# Reshaping a nanobody against a *Xaviernesmea rhizosphaerae* recombinase

The surface that this nanobody covered was mostly helical, with a short strand along one side and a mixture of hydrophobic and charged side chains. It belonged to a recombinase from *Xaviernesmea rhizosphaerae*, possibly a single domain of that protein. All structures and effects on binding described here are a prediction model's estimates, and none was measured.

Target: MNRPVLFSPEAITDLSDFLDYLVPLAGEAIARRTVDRLINHCRESSLFPERGQAYDDIRPGLRIVGYRRRASIAFVVMTDRIMILRIFIGGRQIRLDGL

Starting nanobody: QVQLVESGGGLVQAGGSLRLSCAASGRTSYIYAVGWFRQAPGKEREFVAAIESEGGSTYYADSVKGRFTISRDNAKNTVYLQMNSLKPEDTAVYYCAAALFAIDGVDVEGNYLYWGQGTQVTVSS

Co-folded model of the target and the binder:
């Protein structure tokens, strides 16, 4: 059973920042495709419900999973949906405050 | 970052026409879609029309189909909304908005990260 996957406004901003980071490194076309693949990865429900490091002590259902060593995805598994809260770029420190 | 500036609003009699412009600047190559939304006093903001950057597919709310046309001038990084056969119920502040990613449908307000300041359209009877 697939829950709908929603993106928070903060996560959409994170994706914009990731695109900005990638463009000077790989050019616009490659950067766009890379971000699109990450978005598609987030939508594949099989990757979230039972995967990632659990942080239920911070927020019930909170999980953090890595993506191709480029990003860490913080999300919450709810009864009726999965909410992508933040996307942390590269080796940047994952900040759990405010999740 | 993307900046959007609307223009072309004003006062027009019912049955008349206006053309709104949305000039985009900044990192415009990132834009997936440009949409128009409107908000009448006391109402929630509602979708009007959108155009995708790739392929130029267009989308319209049922209330404006056949009367409004969205188009794009790539050389000017400008999207137009041609509004014909205007009715008093079209009176609203019209907002241009840009989405960078195909996360939800083009008619979903939350998909749009960047917004213009709005331009007033008033249709008198």
């Amino acid at each position: 059973m697939n829950r709908p996957v929603l993106f928070s406004p903060e996560a959409i901003t994170d994706l914009s920042d990731f695109l900005d980071y990638l463009v000077p490194l790989a050019g616009e076309a490659i950067a766009r495709r890379t971000v699109d693949r990450l978005i598609n990865h987030c939508r594949e429900s099989s990757l979230f419900p039972e995967r990632g490091q659990a942080y239920d002590d911070i927020r019930p259902g909170l999980r953090i999973v890595g993506y191709r060593r480029r990003a860490s995805i913080a999300f919450v598994v709810m009864t009726d949906r999965i909410m992508i809260l933040r996307i942390f770029i590269g080796g940047r420190q994952i900040r759990l405050d405010g999740l | 970052q993307v900046q959007l500036v609307e223009s072309g609003g004003g006062l027009v009699q019912a049955g008349g026409s206006l053309r709104l412009s949305c000039a985009a600047s900044g990192r415009t190559s990132y834009i997936y879609a440009v949409g128009w939304f409107r908000q009448a006093p006391g109402k929630e903001r509602e979708f009007v029309a959108a155009i995708e950057s790739e392929g130029g597919s267009t989308y319209y709310a049922d209330s404006v189909k056949g009367r409004f046309t969205i188009s794009r001038d790539n050389a000017k990084n400008t999207v137009y909304l041609q509004m014909n056969s205007l009715k008093p119920e079209d009176t609203a502040v019209y907002y241009c908005a840009a989405a960078l990613f195909a996360i939800d449908g083009v008619d979903v307000e939350g998909n749009y990260l960047y917004w213009g300041q709005g331009t007033q359209v008033t249709v008198s009877s």

Residues are numbered sequentially along each chain, without an antibody numbering scheme. In the starting model, the nanobody's CDR1 loop lay against target Leu19, Asp20, Val23 and Glu28. Its CDR3 loop covered target Phe7, Ile12, Leu15, Ser16, Val35 and Ile39, and made backbone hydrogen bonds to target Arg32 and Arg43. Each candidate was built from the best design so far and compared with it.

## CDR1 and the nearby stretch of CDR3

The first candidate put proline in place of the nanobody's Arg27, and it ranked far worse. Arg27 had rested against target Asp20 and formed a salt bridge with it, whereas the mutant could not be placed reliably on the target. Proline carries no charge and restricts the backbone, so either the lost ion pair or a distorted loop could have been responsible.

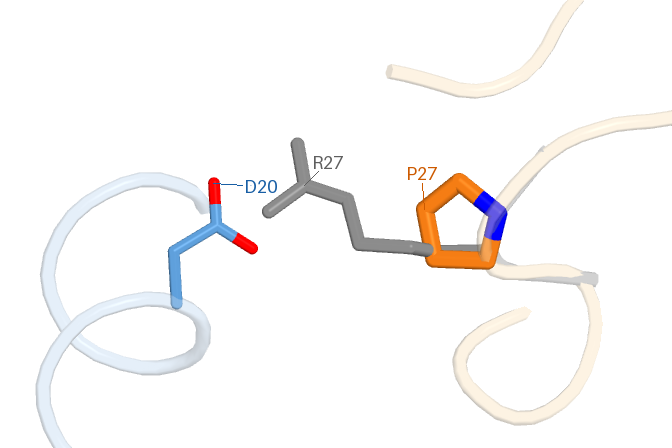
Proline in place of Arg27 near target Asp20, with the variant laid onto the earlier pose; in close-ups the old side chain is gray, the new one orange and target residues blue. Throughout, dashed lines are the polar contacts of just the one model drawn; some don't hold up in repeat predictions, and the text doesn't count them.

Arginine in place of Tyr30, together with lysine in place of Ala102, was predicted to boost binding. Tyr30 had lain against target Leu19, Val23 and Glu28. Arg30 kept the Leu19 contact and added a salt bridge to Asp20 and a backbone hydrogen bond to Arg32. Lys102 made no lasting target contact, giving up alanine's backbone hydrogen bond to Arg43. Arginine's long stem and charged tip plausibly suited a spot both hydrophobic and acidic, but neither mutation could be credited alone. Both were carried forward.

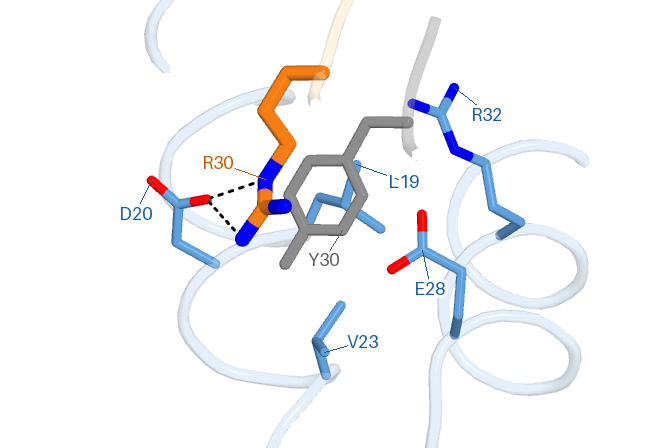
Arginine in place of Tyr30, with target Leu19, Asp20, Val23, Glu28 and Arg32.

With phenylalanine in place of Arg30, the ranking was essentially unchanged. The salt bridge to target Asp20 disappeared, but the ring spread across Leu19, Val23, Glu28 and Arg32, and the backbone hydrogen bond remained. The nanobody's Ser29 also gained a hydrogen bond to target Glu28. Broader packing apparently offset the lost charge. Arg30 stayed.

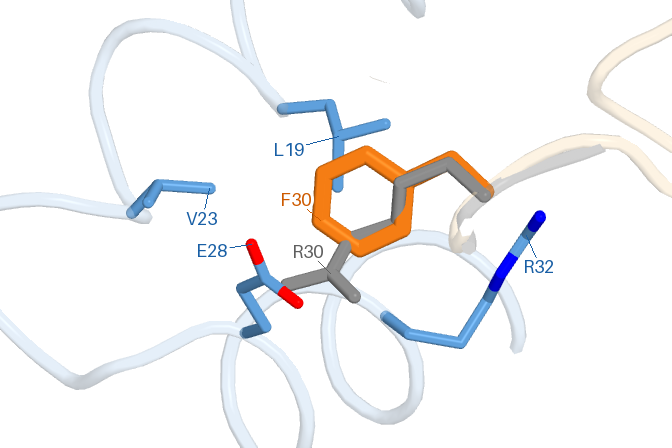
Phenylalanine in place of Arg30 beside target Leu19, Val23, Glu28 and Arg32, with the old binder laid onto the new pose.

A candidate with aspartate in place of Arg30 and tryptophan in place of Phe101 ranked far worse, and yielded no dependable model of the complex. Aspartate may have been repelled by target Asp20 and Glu28. Tryptophan may have been too large for the groove that Phe101 occupied, lined by target Ile12, Leu15, Ser16, Leu19, Val35 and Ile39. Their effects could not be separated.

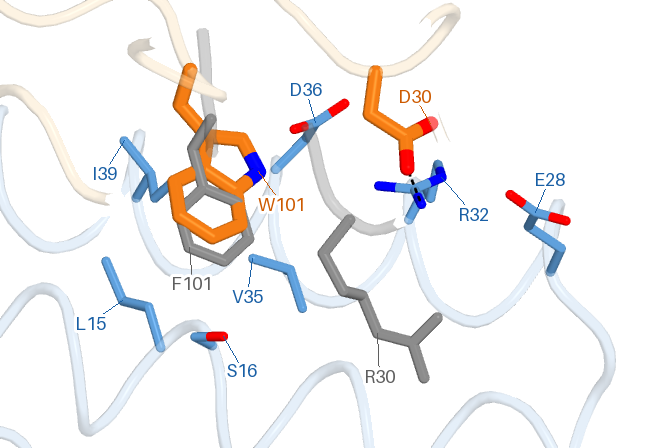
Tryptophan in place of Phe101 and aspartate in place of Arg30, with target Leu15, Ser16, Glu28, Arg32, Val35, Asp36 and Ile39.

Proline in place of Arg30 was predicted to diminish binding. It touched target Leu19, Glu28 and Arg32 and preserved the backbone hydrogen bond, but lost the salt bridge to Asp20. Unlike phenylalanine, it did not reach Val23, so its small ring perhaps offered too little in exchange for the charge.

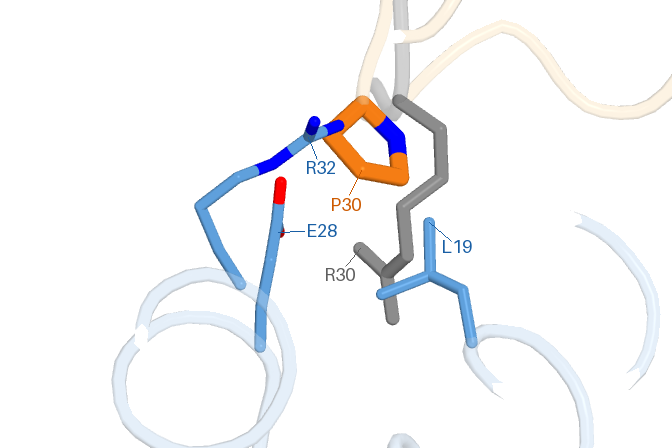
Proline in place of Arg30 beside target Leu19, Glu28 and Arg32, with the old binder laid onto the new pose.

## CDR3 across the helices, and position 30 beside it

Phenylalanine in place of Leu100, combined with glycine in place of Ile103, ranked far worse and left the binding mode uncertain. Leu100 had made a backbone hydrogen bond to target Arg32. Ile103 had nestled among target Phe7, Ile12 and Ile39, with its backbone bonded to Arg43. Glycine would remove that hydrophobic side chain and loosen the loop, although the added bulk at position 100 may also have mattered.

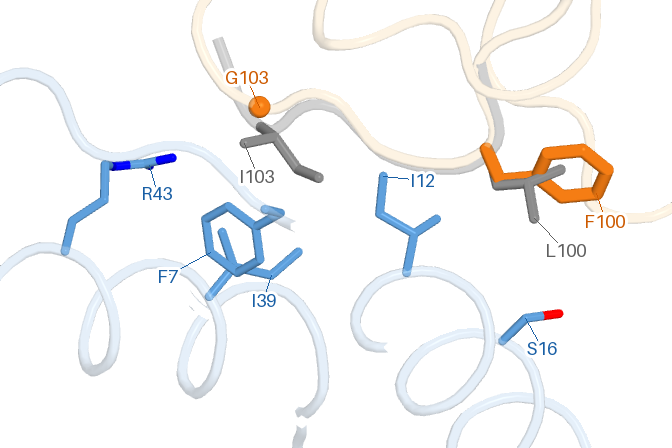
Glycine in place of Ile103 and phenylalanine in place of Leu100, laid onto the earlier pose, with target Phe7, Ile12, Ser16, Ile39 and Arg43.

Next came tyrosine in place of Phe101 and phenylalanine in place of Gly110, which together were predicted to diminish binding sharply. No trustworthy arrangement emerged. Tyrosine would bring a hydroxyl into the largely nonpolar groove, while a bulky ring would stand where Gly110 had only grazed target Ile12. Either could have disturbed the fit.

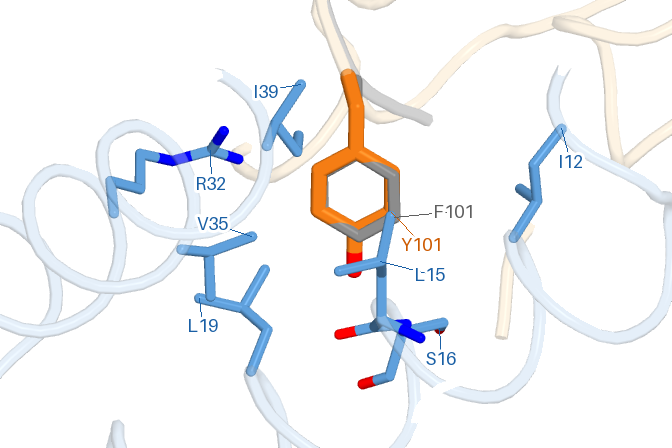
Tyrosine in place of Phe101, with target Ile12, Leu15, Ser16, Leu19, Arg32, Val35 and Ile39.

Proline in place of Asp104 ranked better. Aspartate had made only glancing contact with target Arg43, despite their opposite charges, whereas proline settled against it. Next door, the nanobody's Ile103 lost its contact with target Ile12 and its backbone hydrogen bond to Arg43. The new packing, perhaps with a stiffer loop, seemed to outweigh those losses. Pro104 joined the best design so far.

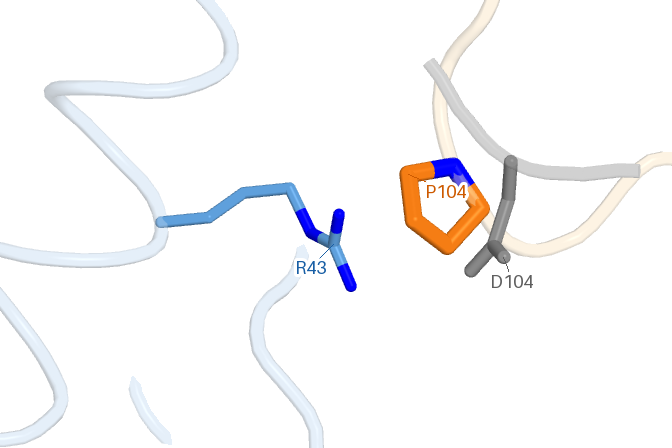
Proline in place of Asp104, next to target Arg43.

For histidine in place of Arg30 with glycine in place of Lys102, the prediction was much diminished binding. Arg30 by then formed salt bridges with both target Asp20 and Glu28. Histidine retained the Leu19 contact and the backbone bond to Arg32, but offered only packing and a hydrogen bond at Glu28. Gly102 bonded through its backbone to Arg43, where lysine had merely brushed Ile39. The lost ion pairs or a more flexible CDR3 might explain the drop.

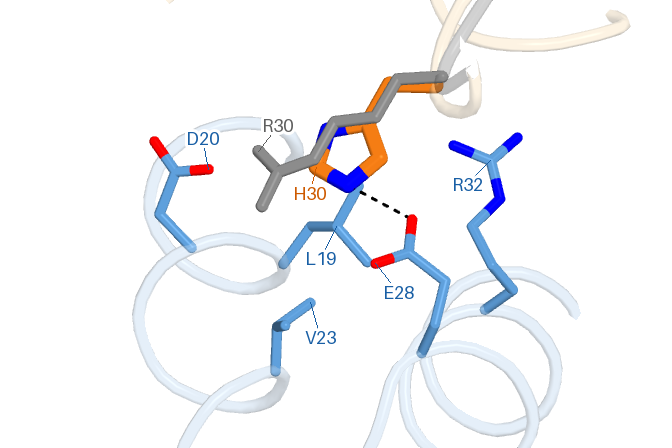
Histidine in place of Arg30, with target Leu19, Asp20, Val23, Glu28 and Arg32.

Tyrosine in place of Ile103 ranked far worse. Like isoleucine, it met target Phe7 and Ile39, and it also reached Arg43 and Val5, hydrogen bonding to the latter's backbone. Elsewhere, however, the nanobody's Arg30 came away from target Leu19, Pro104 from Arg43, and Leu113 from Ile12. The larger ring seemed to gain its own contacts by unseating the rest of the interface.

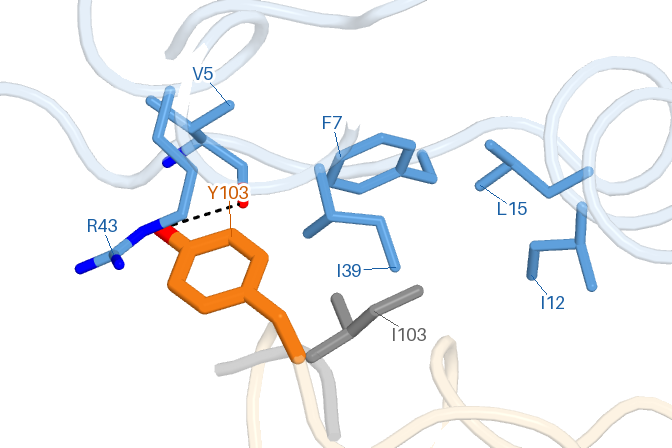
Tyrosine in place of Ile103, with target Val5, Phe7, Ile12, Leu15, Ile39 and Arg43.

The candidate with tyrosine in place of Leu100 ranked worse. The backbone hydrogen bond to target Arg32 survived, but the ring added no contact, and the nanobody's Arg30 lost its hold on target Leu19. Extra bulk here may have nudged CDR1 aside.

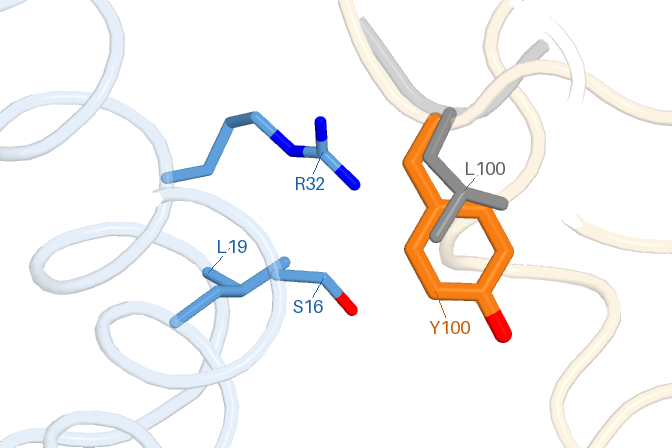
Tyrosine in place of Leu100, with target Ser16, Leu19 and Arg32.

Glutamate in place of Ile103 was predicted to diminish binding greatly, and the model could not settle on a complex. Although target Arg43 lay nearby, isoleucine's partners had been the hydrophobic Phe7 and Ile39. Burying a carboxylate between them would probably be costly, because it would have to shed its surrounding water.

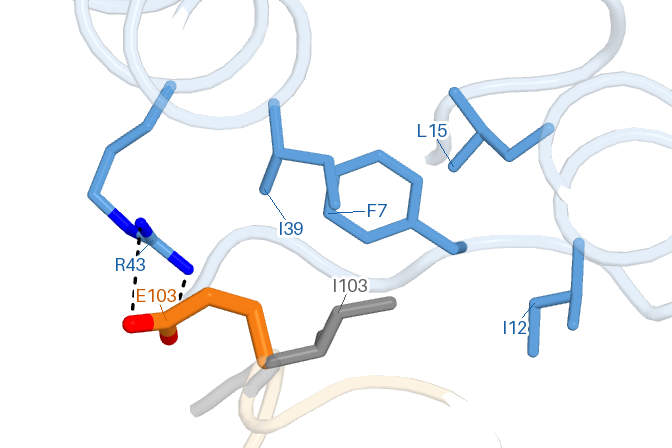
Glutamate in place of Ile103, with target Phe7, Ile12, Leu15, Ile39 and Arg43.

## The target's strand and the neighboring groove

Histidine in place of Asn111 ranked far better. Asparagine had only skimmed target Phe7 and Ile12. Histidine lay against Leu6 and Phe7 in the strand and formed a hydrogen bond to the Phe7 backbone. Its flat ring can both pack and hydrogen bond, which likely suited a strand offering hydrophobic side chains beside an accessible backbone. His111 was carried forward.

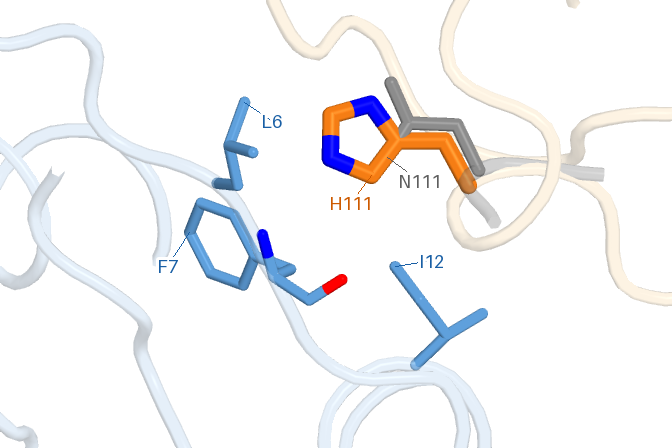
Histidine in place of Asn111, with target Leu6, Phe7 and Ile12.

Putting isoleucine in place of Phe101 gave a candidate that ranked far worse. It still touched target Leu15, Ser16 and Leu19, but no longer Ile12, Val35 or Ile39. The nanobody's Ile103 and His111 picked up target Ile12, yet His111 left Leu6 and Leu100 lost its bond to Arg32. Arg30 slipped off Leu19 and came near the similarly charged target Arg32. A shorter, branched side chain apparently could not span the groove.

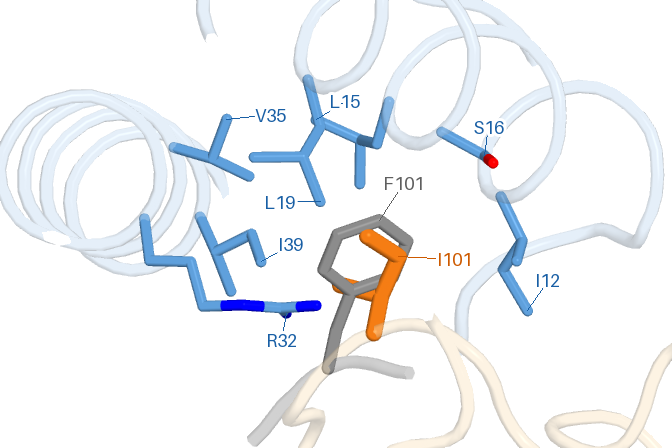
Isoleucine in place of Phe101, with target Ile12, Leu15, Ser16, Leu19, Arg32, Val35 and Ile39.

Methionine in place of Phe101 brought a large predicted loss of binding. It reached target Ile12, Leu15, Ser16 and Val35 but missed Leu19 and Ile39. Again the nanobody's Ile103 gained target Ile12, His111 left Leu6, and Arg30 lost Leu19 while approaching Arg32. Hydrophobicity alone seemed insufficient without the breadth and rigidity of the phenyl ring.

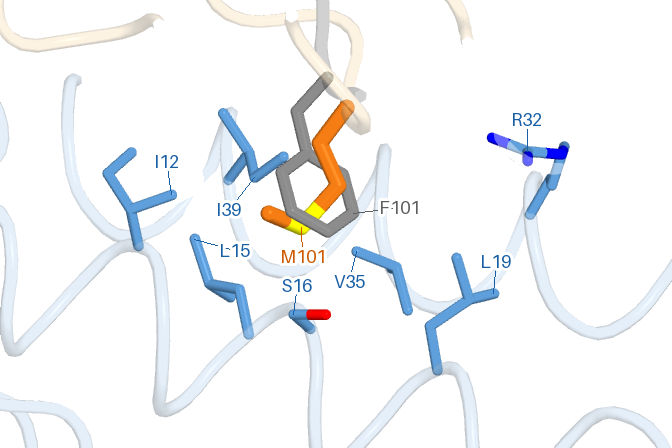
Methionine in place of Phe101, with target Ile12, Leu15, Ser16, Leu19, Arg32, Val35 and Ile39.

Aspartate in place of Phe101, paired with threonine in place of Ile103, ranked far worse, with no credible placement on the target. The pair would put a charge in the groove and a smaller, polar side chain against target Phe7 and Ile39. Both probably removed useful hydrophobic contact, in unknown shares.

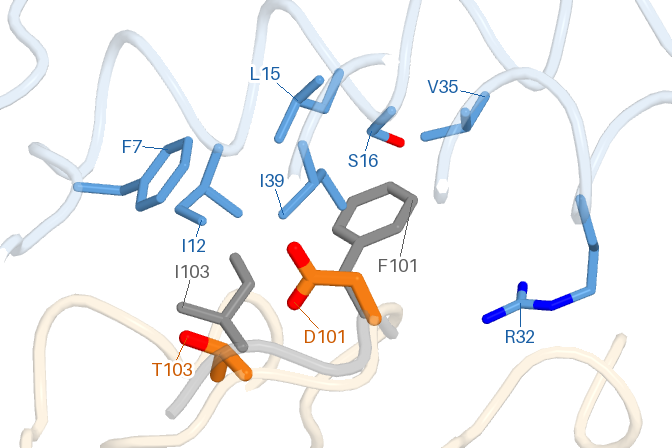
Aspartate in place of Phe101 and threonine in place of Ile103, laid onto the earlier pose, with target Phe7, Ile12, Leu15, Ser16, Arg32, Val35 and Ile39.

Serine in place of Phe101 was predicted to diminish binding severely, and the nanobody's position became uncertain. A small polar side chain would leave most of the space between target Leu15, Val35 and Ile39 empty. This single mutation supported the view that the ring anchored CDR3.

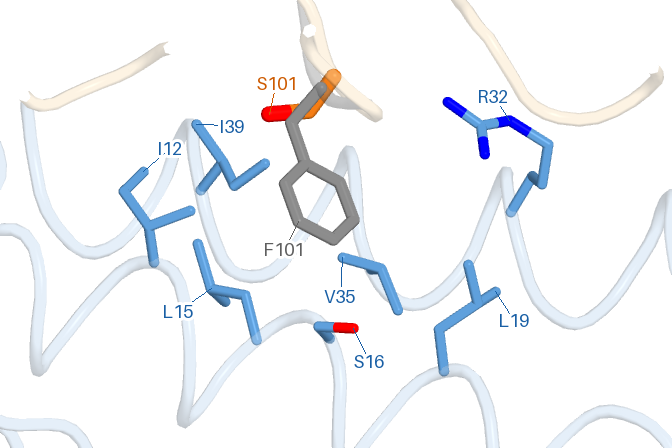
Serine in place of Phe101, laid onto the earlier pose, with target Ile12, Leu15, Ser16, Leu19, Arg32, Val35 and Ile39.

Lysine in place of Leu113 ranked about level with the best design so far. It preserved leucine's contact with target Ile12, also touched Ser16, and hydrogen bonded to Thr13. Its hydrocarbon stem could presumably stand in for leucine, but the added contacts brought no clear benefit. Leu113 was retained.

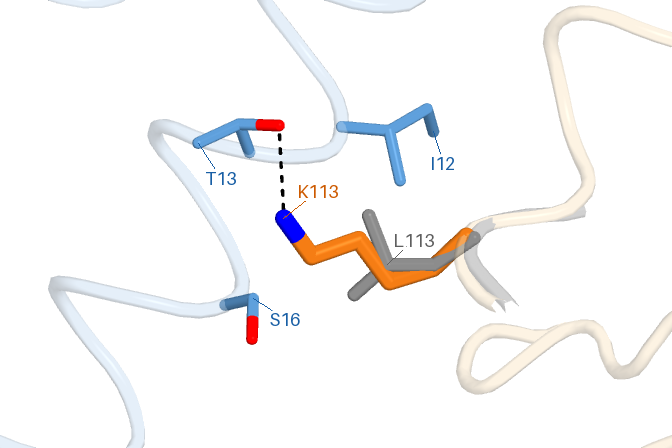
Lysine in place of Leu113, with target Ile12, Thr13 and Ser16.

With histidine in place of Ile103, the candidate ranked far worse. The packing against target Phe7 and Ile39 vanished, leaving only faint contact with Ile12 and Arg43. The polar ring that had helped at position 111 seemed a poor match for this hydrophobic recess.

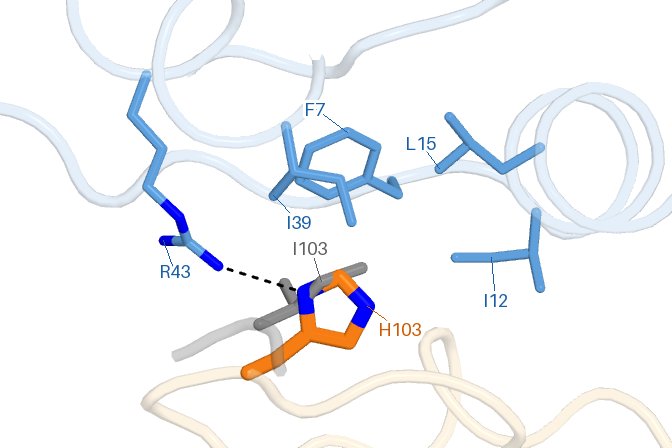
Histidine in place of Ile103, with target Phe7, Ile12, Leu15, Ile39 and Arg43.

## The interface as a whole

The best design overall was the one that introduced His111, and it also carried Arg30, Lys102 and Pro104. It ranked far better than the starting nanobody, and its interface was predicted with confidence.

Final nanobody: QVQLVESGGGLVQAGGSLRLSCAASGRTSRIYAVGWFRQAPGKEREFVAAIESEGGSTYYADSVKGRFTISRDNAKNTVYLQMNSLKPEDTAVYYCAAALFKIPGVDVEGHYLYWGQGTQVTVSS

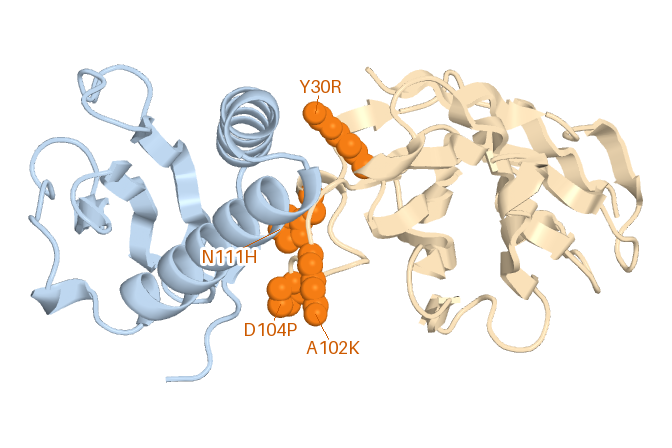
The final complex, with the target pale blue, the nanobody pale orange and side chains that differ from the start as orange spheres.

The predictions favored a hydrophobic center, with the nanobody's Phe101 spanning the groove from target Ile12 and Leu19 to Val35 and Ile39, and its compact Ile103 against target Phe7 and Ile39. Every candidate that changed either position ranked far worse. Around that center, they favored a ring at 111 that could pack and hydrogen bond along the target's strand, and proline at 104 against target Arg43. Leucine or lysine at 113 served about equally for covering target Ile12.

On the acidic side, the predictions favored Arg27 against target Asp20, which also accepted a hydrogen bond from the nanobody's framework Gln1. At position 30 they favored arginine, bridging to target Asp20 and Glu28 while touching Leu19, although a broadly packed phenylalanine did about as well. Leu100 held target Arg32 through its backbone and gained nothing from a larger ring.

The changes to avoid, by these predictions, were proline at 27 or 30, smaller or polar side chains at 101, and charged, polar or bulky ones at 103. Added contacts also deserved caution whenever they came at the expense of the packing already in place.